# Fitting an antibody to a small MoaD/ThiS family protein

The site in this story posed a familiar chemical problem: greasy side chains lay among charged and polar groups. Covering the greasy ones can drive binding, but each polar group stripped of water needs a new partner. The target was a MoaD/ThiS family protein from Lactobacillaceae, and the binder was an antibody Fv with a heavy chain (HC) and a light chain (LC). All structures and binding effects here were predicted by computation, and none was measured.

The target sequence: MVTVQLRGIAEGRLGVNHIAYDLRLGSKVKDMIKKVVSLDEDLKHNIFNTTLNEPRKLCRVLVNGELAQFNQTLKTTDSVALVGVVTCDG

The starting antibody: VH: QVQLVQSGAEVKKPGASVKVSCRASGYTFSKYYLSWVRQAPGQGLEWMGWILSKIKKADYSQKLQGRVTMTTDTSTNTVYMELRTLQSDDTAVYYCARGSGPQIPLNSGNGIEVWGQGTTVTVSS VL: DVVMTQSPLSLPVTLGQPASISCRSSQSLDNLDGDSSLNWFQQGPGQSPRRLIYKASNRASGVPDRFSGSGSGTDFTLKISRVEAEDVGVYYCMQHIDGLYTFGGGTKVEIK

Modelled complex:
Amino acid sequence: MVTVQLRGIAEGRLGVNHIAYDLRLGSKVKDMIKKVVSLDEDLKHNIFNTTLNEPRKLCRVLVNGELAQFNQTLKTTDSVALVGVVTCDG
Amino acid sequence: QVQLVQSGAEVKKPGASVKVSCRASGYTFSKYYLSWVRQAPGQGLEWMGWILSKIKKADYSQKLQGRVTMTTDTSTNTVYMELRTLQSDDTAVYYCARGSGPQIPLNSGNGIEVWGQGTTVTVSS
Amino acid sequence: DVVMTQSPLSLPVTLGQPASISCRSSQSLDNLDGDSSLNWFQQGPGQSPRRLIYKASNRASGVPDRFSGSGSGTDFTLKISRVEAEDVGVYYCMQHIDGLYTFGGGTKVEIK
């Protein structure tokens, strides 16, 4: 199990600042994002591409303080934050 | 002591809806999942879905998606399950069930720990 | 979806003898923490289910020592070391990975 900190739109939509994610062998950042967005359809629309079954490229996750790749494997010792999506505001 | 007390038996006609209540006591309501599980006569257990009482979000089994709605009333520590468009094969005992340990969202913990007494729903013409 | 398969479907047993129930999953239930997301329940006639085992091998509070769970990955076993009359009923395994629960089909234990 890893604790995932929530910021930005994820925190706002879900009303909590963290969640727990149960790791399986080979669990990746994208698998965690998919599970988080399953909790809220508007969040899913904002950060997940359901046609490609993957997070949108503007979705940002930090692992141990550094921007993570979506295919990066998670470990139980990782510090994880889902920090949001860069908006196209100009 | 943790208790889940369900509403009484229901008899319904095909096409109707049923709404079963589950009143929780003996723990902090907002910290735990509640699931609904049903059991047709002589059959096994079938998971219907769960609801996170803190954020009021629910997820349903694919089989029942579109026919079932789960809600909470935090002022009474009560979870409701509504099943619509009833057919005879919806005849079953309906259980509410609480997850184990305090839960952070998405943490299934140790699965199901506490079961309600069950509510018999009979769907007949 | 994770498919759970129990065997046998019916298990007639002699009092005082051991009993063993198998549960198989279509995918691994193991967590990286070293446990498995599997429950065992007992349901007596006319009763609600009762949890026996969690995390594949831990007895729930108040469950007698004669019940034990074992296994990992996709293969799990519930054992009763010496069957007593009150052990009759239907036993279910349940997986709970990702918060989506699937029950096995059940194993009916009855006294010969």
């Amino acid at each position: 199990m890893v604790t995932v900190q929530l910021r930005g739109i994820a925190e706002g939509r879900l009303g909590v600042n963290h969640i727990a994610y149960d790791l399986r062998l080979g669990s990746k950042v994208k698998d965690m994002i998919k599970k988080v967005v399953s909790l809220d359809e508007d969040l899913k629309h904002n950060i997940f591409n359901t046609t490609l079954n993957e997070p949108r490229k503007l979705c940002r996750v930090l692992v141990n303080g550094e921007l993570a790749q979506f295919n990066q494997t998670l470990k139980t010792t990782d510090s994880v934050a889902l920090v949001g999506v860069v908006t196209c505001d100009g | 002591q943790v208790q889940l007390v369900q509403s009484g038996a229901e008899v319904k006609k095909p096409g109707a809806s049923v709404k079963v209540s589950c009143r929780a006591s003996g723990y902090t309501f907002s910290k735990y999942y509640l699931s609904w599980v049903r059991q047709a006569p002589g059959q096994g257990l079938e998971w219907m879905g769960w609801i996170l009482s803190k954020i009021k979000k629910a997820d349903y089994s694919q089989k029942l998606q579109g026919r079932v709605t789960m809600t909470t009333d935090t002022s009474t520590n009560t979870v409701y399950m509504e099943l619509r468009t009833l057919q005879s094969d919806d005849t079953a005992v309906y259980y509410c069930a609480r997850g184990s340990g305090p839960q952070i969202p998405l943490n299934s913990g140790n699965g199901i720990e506490v079961w309600g007494q069950g509510t018999t729903v009979t769907v007949s013409s | 979806d994770v498919v759970m398969t129990q065997s046998p479907l019916s298990l007639p047993v002699t009092l005082g003898q051991p009993a063993s129930i198998s549960c198989r999953s279509s995918q691994s239930l193991d967590n990286l923490d070293g446990d498995s997301s599997l429950n065992w329940f007992q349901q007596g006639p006319g009763q609600s289910p009762r949890r026996l085992i969690y995390k594949a091998s831990n007895r729930a509070s108040g469950v007698p020592d004669r019940f034990s769970g074992s296994g990992s990955g996709t293969d799990f076993t519930l054992k009763i070391s010496r069957v007593e009359a009150e052990d009759v009923g239907v036993y279910y395994c349940m997986q709970h990975i990702d918060g989506l629960y699937t029950f096995g089909g059940g194993t009916k234990v009855e006294i010969k």

Numbering runs sequentially along each chain, and antibody residues carry an HC or LC label. Each step was compared with the parent sequence, meaning the best design up to that point.

## 1. LC position 32

Swapping LC leucine 32 to histidine, in CDR-L1, was predicted to be deleterious. Histidine put a polar ring in place of a hydrocarbon, but neither this variant nor the starting antibody could be placed reliably on the target, so contacts offered no explanation. The starting design remained the parent sequence.

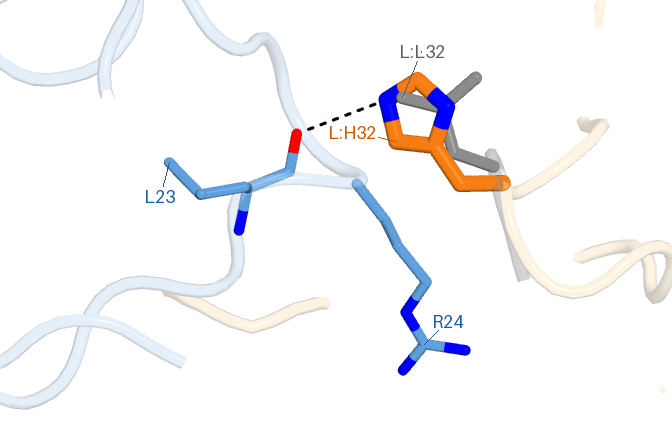
LC leucine 32 to histidine, with the old binder laid onto the new pose, showing the old side chain in gray, the new in orange, and target Leu23 and Arg24 in blue. These views use one predicted model apiece and draw its polar contacts as dashes; the text follows the consensus of the predictions, so the two can differ.

## 2. HC positions 105 and 106, LC position 98

Next came HC proline 105 to glutamate and HC leucine 106 to glycine in CDR-H3, with LC aspartate 98 to leucine in CDR-L3. The trio underperformed in silico and was dropped. With the binding geometry still uncertain, no contact could be blamed.

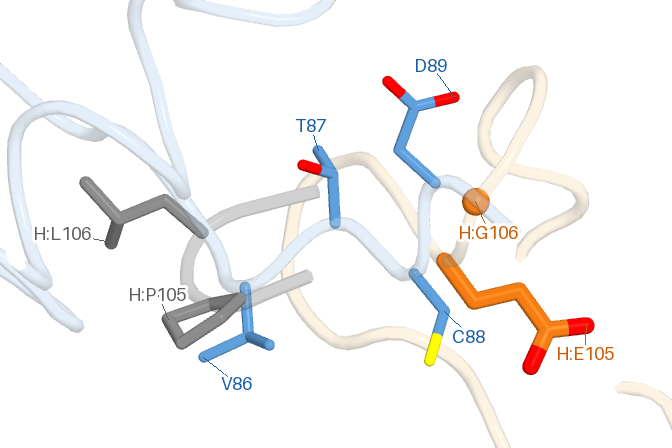
HC leucine 106 to glycine and proline 105 to glutamate near target Val86 through Asp89, with the old binder overlaid on the new pose.

## 3. HC positions 30, 105 and 108

Three HC swaps, serine 30 to aspartate, proline 105 to methionine and serine 108 to proline, were together expected to enhance affinity. A credible complex now emerged, in which HC Met105 lay against target Met1, Ala20 and Asp22. Neither HC Asp30 in CDR-H1 nor HC Pro108 in CDR-H3 made a lasting contact.

Removing the proline at HC 105 may have freed the loop to pair with a target strand, though no swap was tested alone here. All three entered the parent sequence.

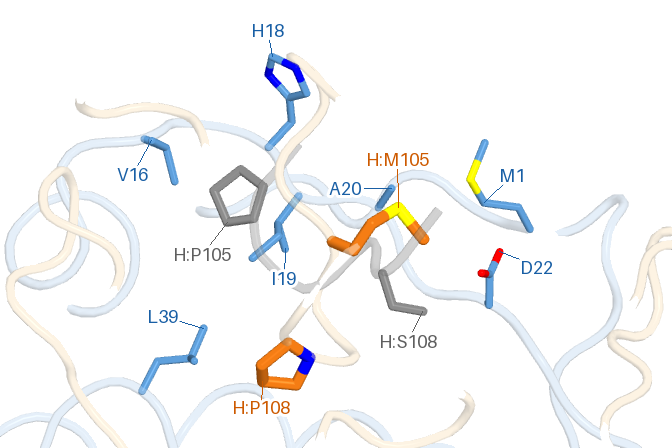
HC proline 105 to methionine and serine 108 to proline, with target residues including Met1, Ala20 and Asp22.

## 4. HC positions 33 and 106, LC position 28

Combining HC tyrosine 33 to leucine, HC leucine 106 to methionine and LC serine 28 to threonine was predicted to be strongly deleterious. HC Leu106 had nestled among target Ile19, Tyr21, Lys35 and Val36, its backbone hydrogen-bonded to that of Ala20. The backbone of LC Ser28 had bonded to target Arg24, while HC Tyr33 had no stable contact.

The variant lacked a reliable placement and was discarded. Flexible methionine may have fitted leucine's pocket poorly, but the other swaps could have contributed.

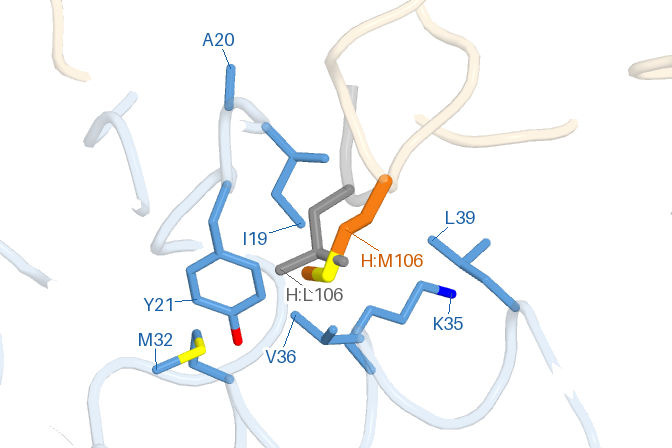
HC leucine 106 to methionine among target Ile19, Tyr21, Lys35 and Val36.

## 5. LC position 32

The swap of LC leucine 32 to tyrosine was expected to reduce affinity. Leucine had rested against target Leu23, Arg24 and Leu25. Tyrosine kept both leucine contacts and the backbone hydrogen bond with target Leu23, but traded Arg24 for Lys75 and Thr76.

A close approach of like charges, LC Asp33 and target Asp22, also disappeared. That relief apparently did not offset a poorer fit for the large ring, and leucine stayed.

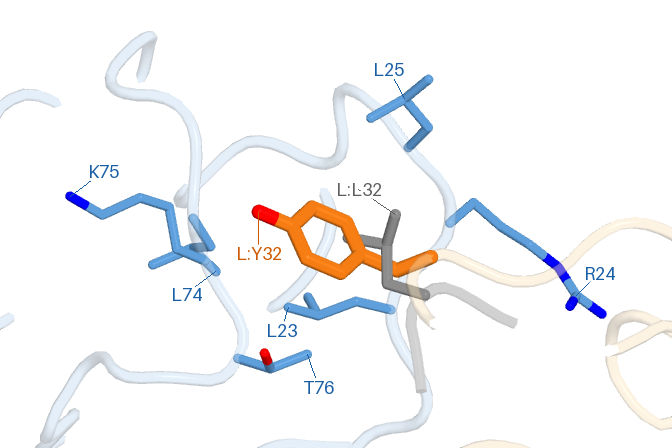
LC leucine 32 to tyrosine beside target Leu23, Arg24, Leu25, Lys75 and Thr76.

## 6. HC position 107

Changing HC asparagine 107 to phenylalanine gave a design that underperformed badly in silico. This CDR-H3 asparagine had touched target Tyr21 and Asp22 and hydrogen-bonded to the Asp22 backbone. With phenylalanine, no convincing complex was found. Its ring is bulkier and lacks the amide needed for that bond, which plausibly explained the loss. Asparagine was retained.

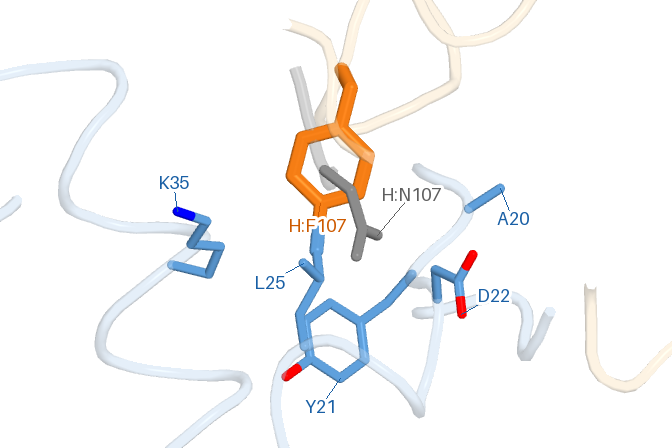
HC asparagine 107 to phenylalanine near target Tyr21 and Asp22.

## 7. HC position 106, LC positions 30 and 98

This step joined HC leucine 106 to isoleucine with LC aspartate 30 to phenylalanine and LC aspartate 98 to alanine, and was expected to reduce affinity sharply. LC Asp30 had only grazed target Arg24, whereas LC Asp98 had leaned on target Lys35.

The variant's position on the target became uncertain, and it was set aside. Isoleucine branches closer to the backbone and may have misfitted the pocket of HC Leu106, although its effect was not isolated.

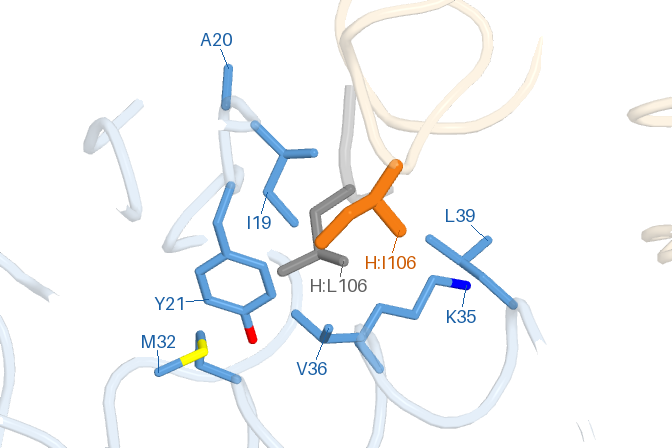
HC leucine 106 to isoleucine among target Ile19, Tyr21, Lys35 and Val36.

## 8. HC position 105

On its own, HC methionine 105 to tryptophan was predicted to be deleterious. Methionine had lain across target Met1, Ala20 and Asp22, while the tryptophan variant had no dependable binding geometry. A rigid double ring was perhaps too much for that space. The parent sequence stood.

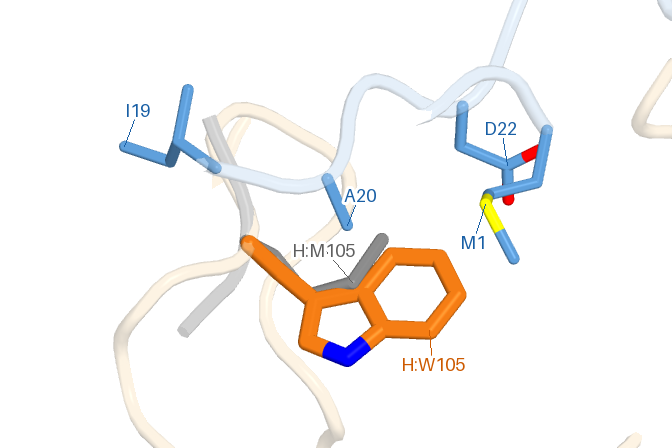
HC methionine 105 to tryptophan beside target Met1, Ile19, Ala20 and Asp22.

## 9. HC positions 57 and 108

Pairing HC lysine 57 to alanine with HC proline 108 to tyrosine was predicted to be neutral. In CDR-H2, alanine touched target Leu39 as lysine had, and in CDR-H3, tyrosine reached target Asp22 where proline had not.

Elsewhere, HC Leu106 gained contact with target Leu39 and LC Asn31 hydrogen-bonded to target Asp22, while HC Gln103 lost touch with target Ala20. The added contacts brought no clear advantage, and neither swap was kept.

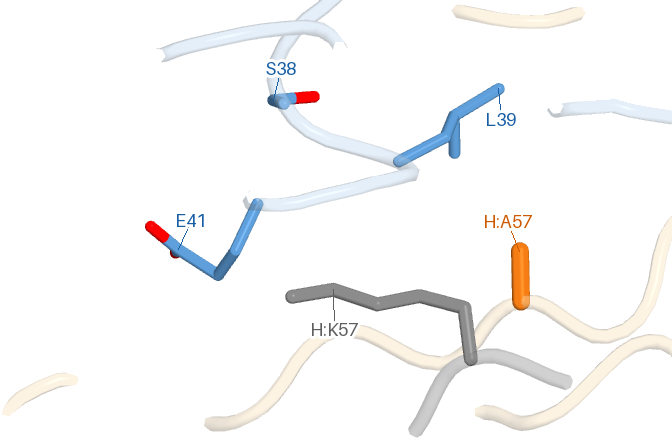
HC lysine 57 to alanine near target Ser38, Leu39 and Glu41.

## 10. HC positions 33 and 105, LC position 32

A design carrying HC tyrosine 33 to threonine, HC methionine 105 to threonine and LC leucine 32 to isoleucine underperformed in silico. It altered both the HC Met105 contact around target Ala20 and the LC Leu32 contact with target Leu23 through Leu25; HC Tyr33 had no steady partner. Without a trustworthy model of the new complex, the cause remained open, and the set was dropped.

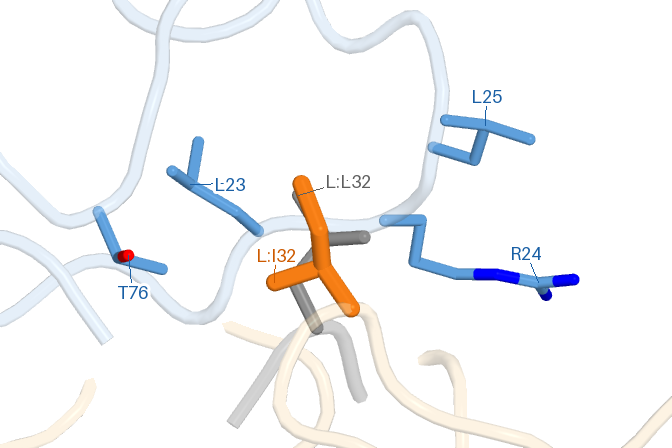
LC leucine 32 to isoleucine beside target Leu23, Arg24, Leu25 and Thr76.

## 11. HC position 108

Reverting HC proline 108 to serine was expected to enhance affinity greatly. Where proline had made no lasting contact, serine touched target Asp22 and hydrogen-bonded to it, as suits a hydroxyl beside a carboxylate. HC Leu106 also reached target Leu39 and LC Asn31 bonded to target Asp22, although HC Ile55 left target Leu14.

Those neighboring gains had also appeared in step 9, so serine's own bond or its small size seemed the likelier cause. Step 3 had apparently succeeded despite its new proline. Serine joined the parent sequence.

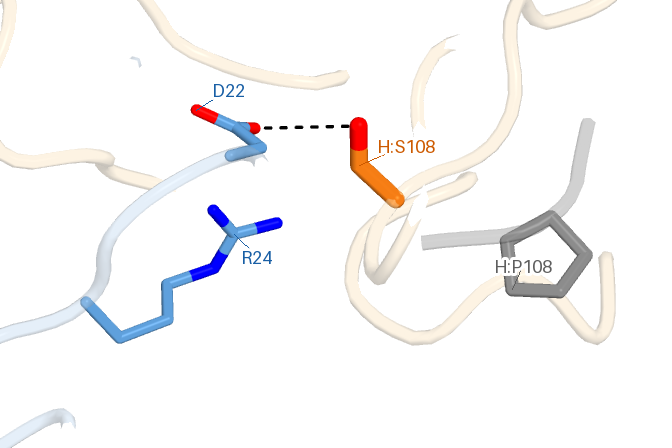
HC proline 108 to serine near target Asp22 and Arg24, with the old binder overlaid on the new pose.

## 12. HC position 106, LC position 33

Together, HC leucine 106 to valine and LC aspartate 33 to leucine were predicted to be highly deleterious. HC Leu106 had filled its pocket while pairing with the backbone of target Ala20 and Asp22. LC Asp33 had hydrogen-bonded to the backbone of target Met1, despite sitting near the negative Asp22.

No reliable complex remained, and both swaps were rejected. Valine's shorter reach, the loss of aspartate's bond, or both may have outweighed any relief from repulsion.

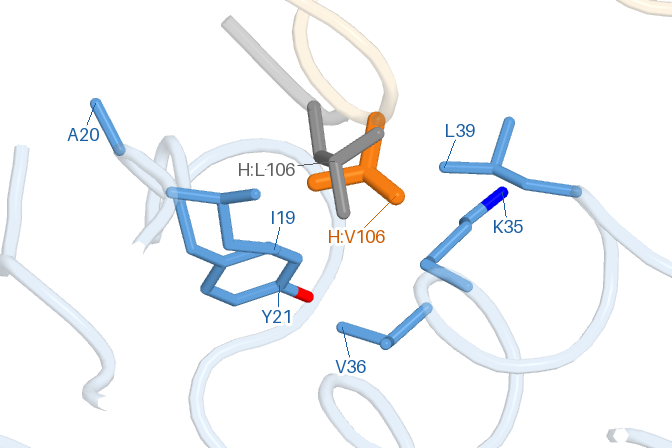
HC leucine 106 to valine among target Ile19, Tyr21, Lys35, Val36 and Leu39.

## 13. HC position 108, LC position 31

With HC serine 108 to asparagine and LC asparagine 31 to threonine, affinity was expected to fall. Both original residues had hydrogen-bonded to target Asp22. Now HC Asn108 found no stable partner, and LC Thr31 merely brushed target Leu23 and Arg24. Polarity alone seemed insufficient without suitable length and direction, and the parent sequence was unchanged.

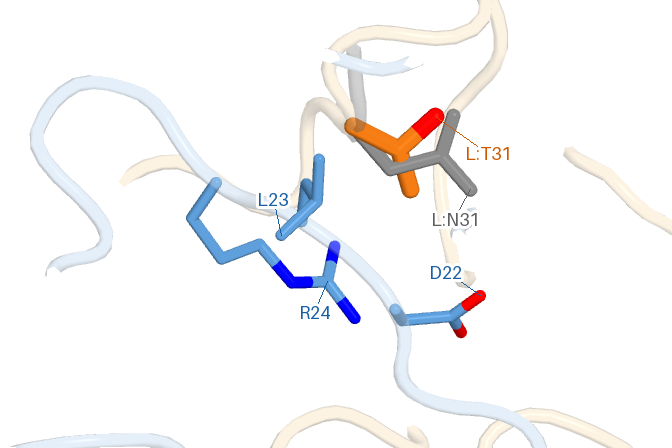
LC asparagine 31 to threonine near target Asp22, Leu23 and Arg24.

## 14. HC positions 34 and 105

The combination of HC leucine 34 to isoleucine and HC methionine 105 to threonine outperformed the parent sequence in silico. HC position 34, in CDR-H1, had no steady target contact before or after. HC Thr105 kept target Met1 and Ala20 but gave up Tyr21 and Asp22.

Meanwhile, HC Gln103 gained packing and a hydrogen bond with target His18, and HC Ile55 regained target Leu14. HC Asn107 stopped packing against target Tyr21 and Asp22, and LC Asn31 lost its bond to Asp22. Threonine favors extended backbones and may have helped the loop settle along the target strand, but neither swap could be credited alone. Both were carried forward.

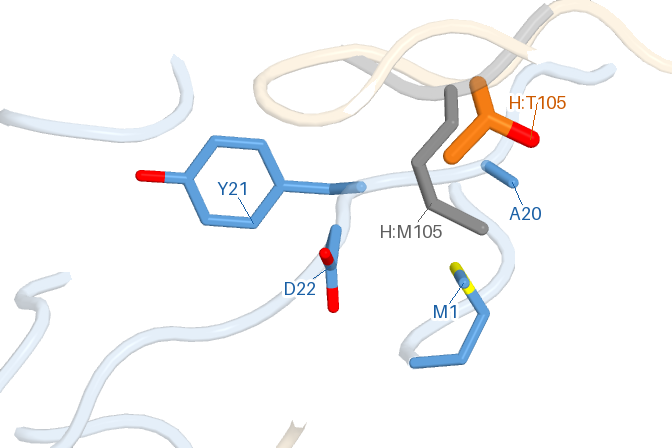
HC methionine 105 to threonine beside target Met1, Ala20, Tyr21 and Asp22.

## 15. LC position 32

Tested alone, LC leucine 32 to isoleucine was expected to reduce affinity substantially. Leucine had by now spanned target Leu23, Arg24, Leu25 and Thr76. Isoleucine made a backbone hydrogen bond with Leu23 but lost Leu25 and Thr76, suggesting that side-chain shape mattered more than that bond. This swap may also have burdened step 10. Leucine was kept.

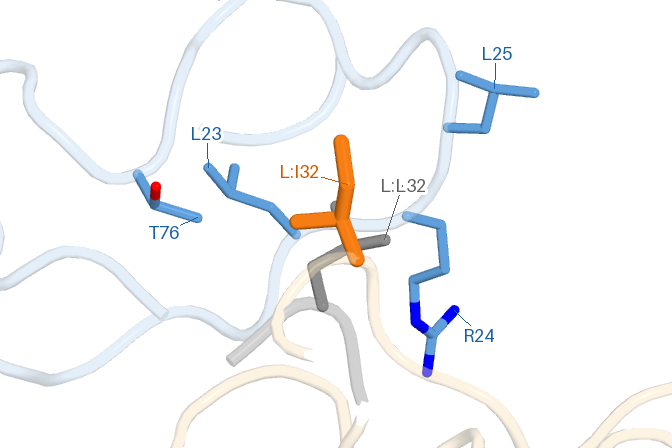
LC leucine 32 to isoleucine with target Leu23, Arg24, Leu25 and Thr76.

## 16. HC position 106

The prediction for HC leucine 106 to tyrosine was strongly deleterious. Leucine had sat between the target's strand residues Ile19 and Tyr21 and its helix residues Lys35, Val36 and Leu39. The tyrosine variant could not be positioned with confidence and was discarded. The largely nonpolar pocket probably suited neither its bulk nor its hydroxyl.

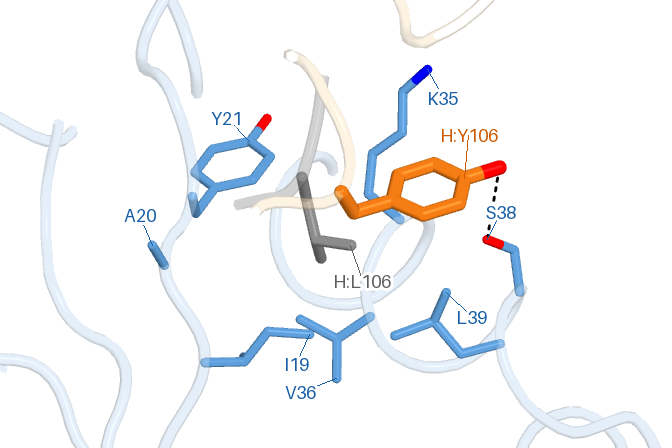
HC leucine 106 to tyrosine among target Ile19, Tyr21, Lys35, Val36 and Leu39.

## 17. HC position 106

Swapping HC leucine 106 to phenylalanine underperformed in silico by a wide margin. The ring retained target Ile19 and Leu39, and the backbone bond to Ala20 survived, but contacts with Tyr21, Lys35 and Val36 and the backbone bond to Asp22 vanished. HC Gln103 also lost target His18 and Ile19.

New contacts from HC Trp50, Lys54 and Lys57 to target Leu39, Val16 and Asp40, respectively, did not compensate. Even without a hydroxyl, a ring seemed to unseat the loop, so leucine remained.

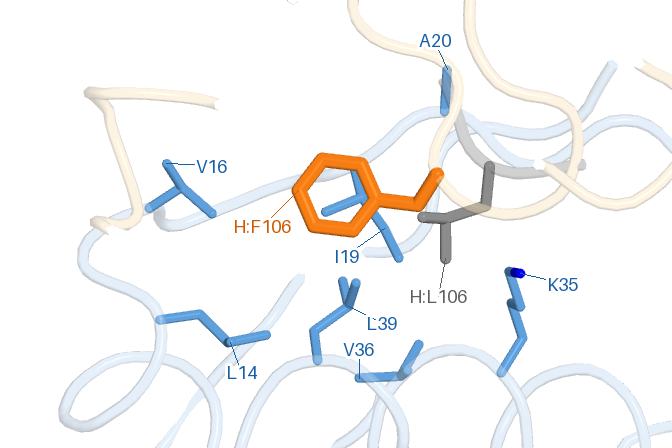
HC leucine 106 to phenylalanine with target residues including Ile19, Ala20, Lys35, Val36 and Leu39.

## What this target asked of a binder

The best design came from step 14. It had a confidently predicted interface and far outperformed the start in silico, differing only by HC serine 30 to aspartate, leucine 34 to isoleucine and proline 105 to threonine.

Its sequence: VH: QVQLVQSGAEVKKPGASVKVSCRASGYTFDKYYISWVRQAPGQGLEWMGWILSKIKKADYSQKLQGRVTMTTDTSTNTVYMELRTLQSDDTAVYYCARGSGPQITLNSGNGIEVWGQGTTVTVSS VL: DVVMTQSPLSLPVTLGQPASISCRSSQSLDNLDGDSSLNWFQQGPGQSPRRLIYKASNRASGVPDRFSGSGSGTDFTLKISRVEAEDVGVYYCMQHIDGLYTFGGGTKVEIK

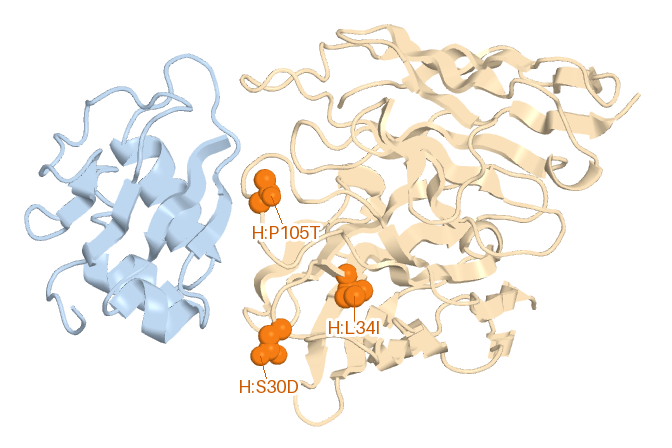
The whole final complex, with the target in pale blue, the binder in pale orange, and side chains that differ from the start as orange spheres.

The predictions favored a CDR-H3 running along the target's strand, with the backbones of HC Ile104 and Leu106 pairing with target Ala20, and HC Leu106 also with Asp22. That leucine filled the pocket between strand and helix, and every design replacing it fared worse. Beside it, the favored design had compact threonine at HC 105 and well-placed polar groups: HC Gln103 for target His18, HC Asn107 for the backbone of target Asp22, and HC Ser108, the clearest single gain, for its side chain.

On the flanks, the models preferred leucine at LC 32 against the target loop from Leu23 to Leu25, while HC Ile55 covered target Leu14 and Leu39. They argued against aromatic rings at HC 105 through 107, proline at HC 108, and tyrosine or isoleucine at LC 32. Above all, they favored closely fitting aliphatic side chains, bordered by polar ones of the length needed to reach their partners.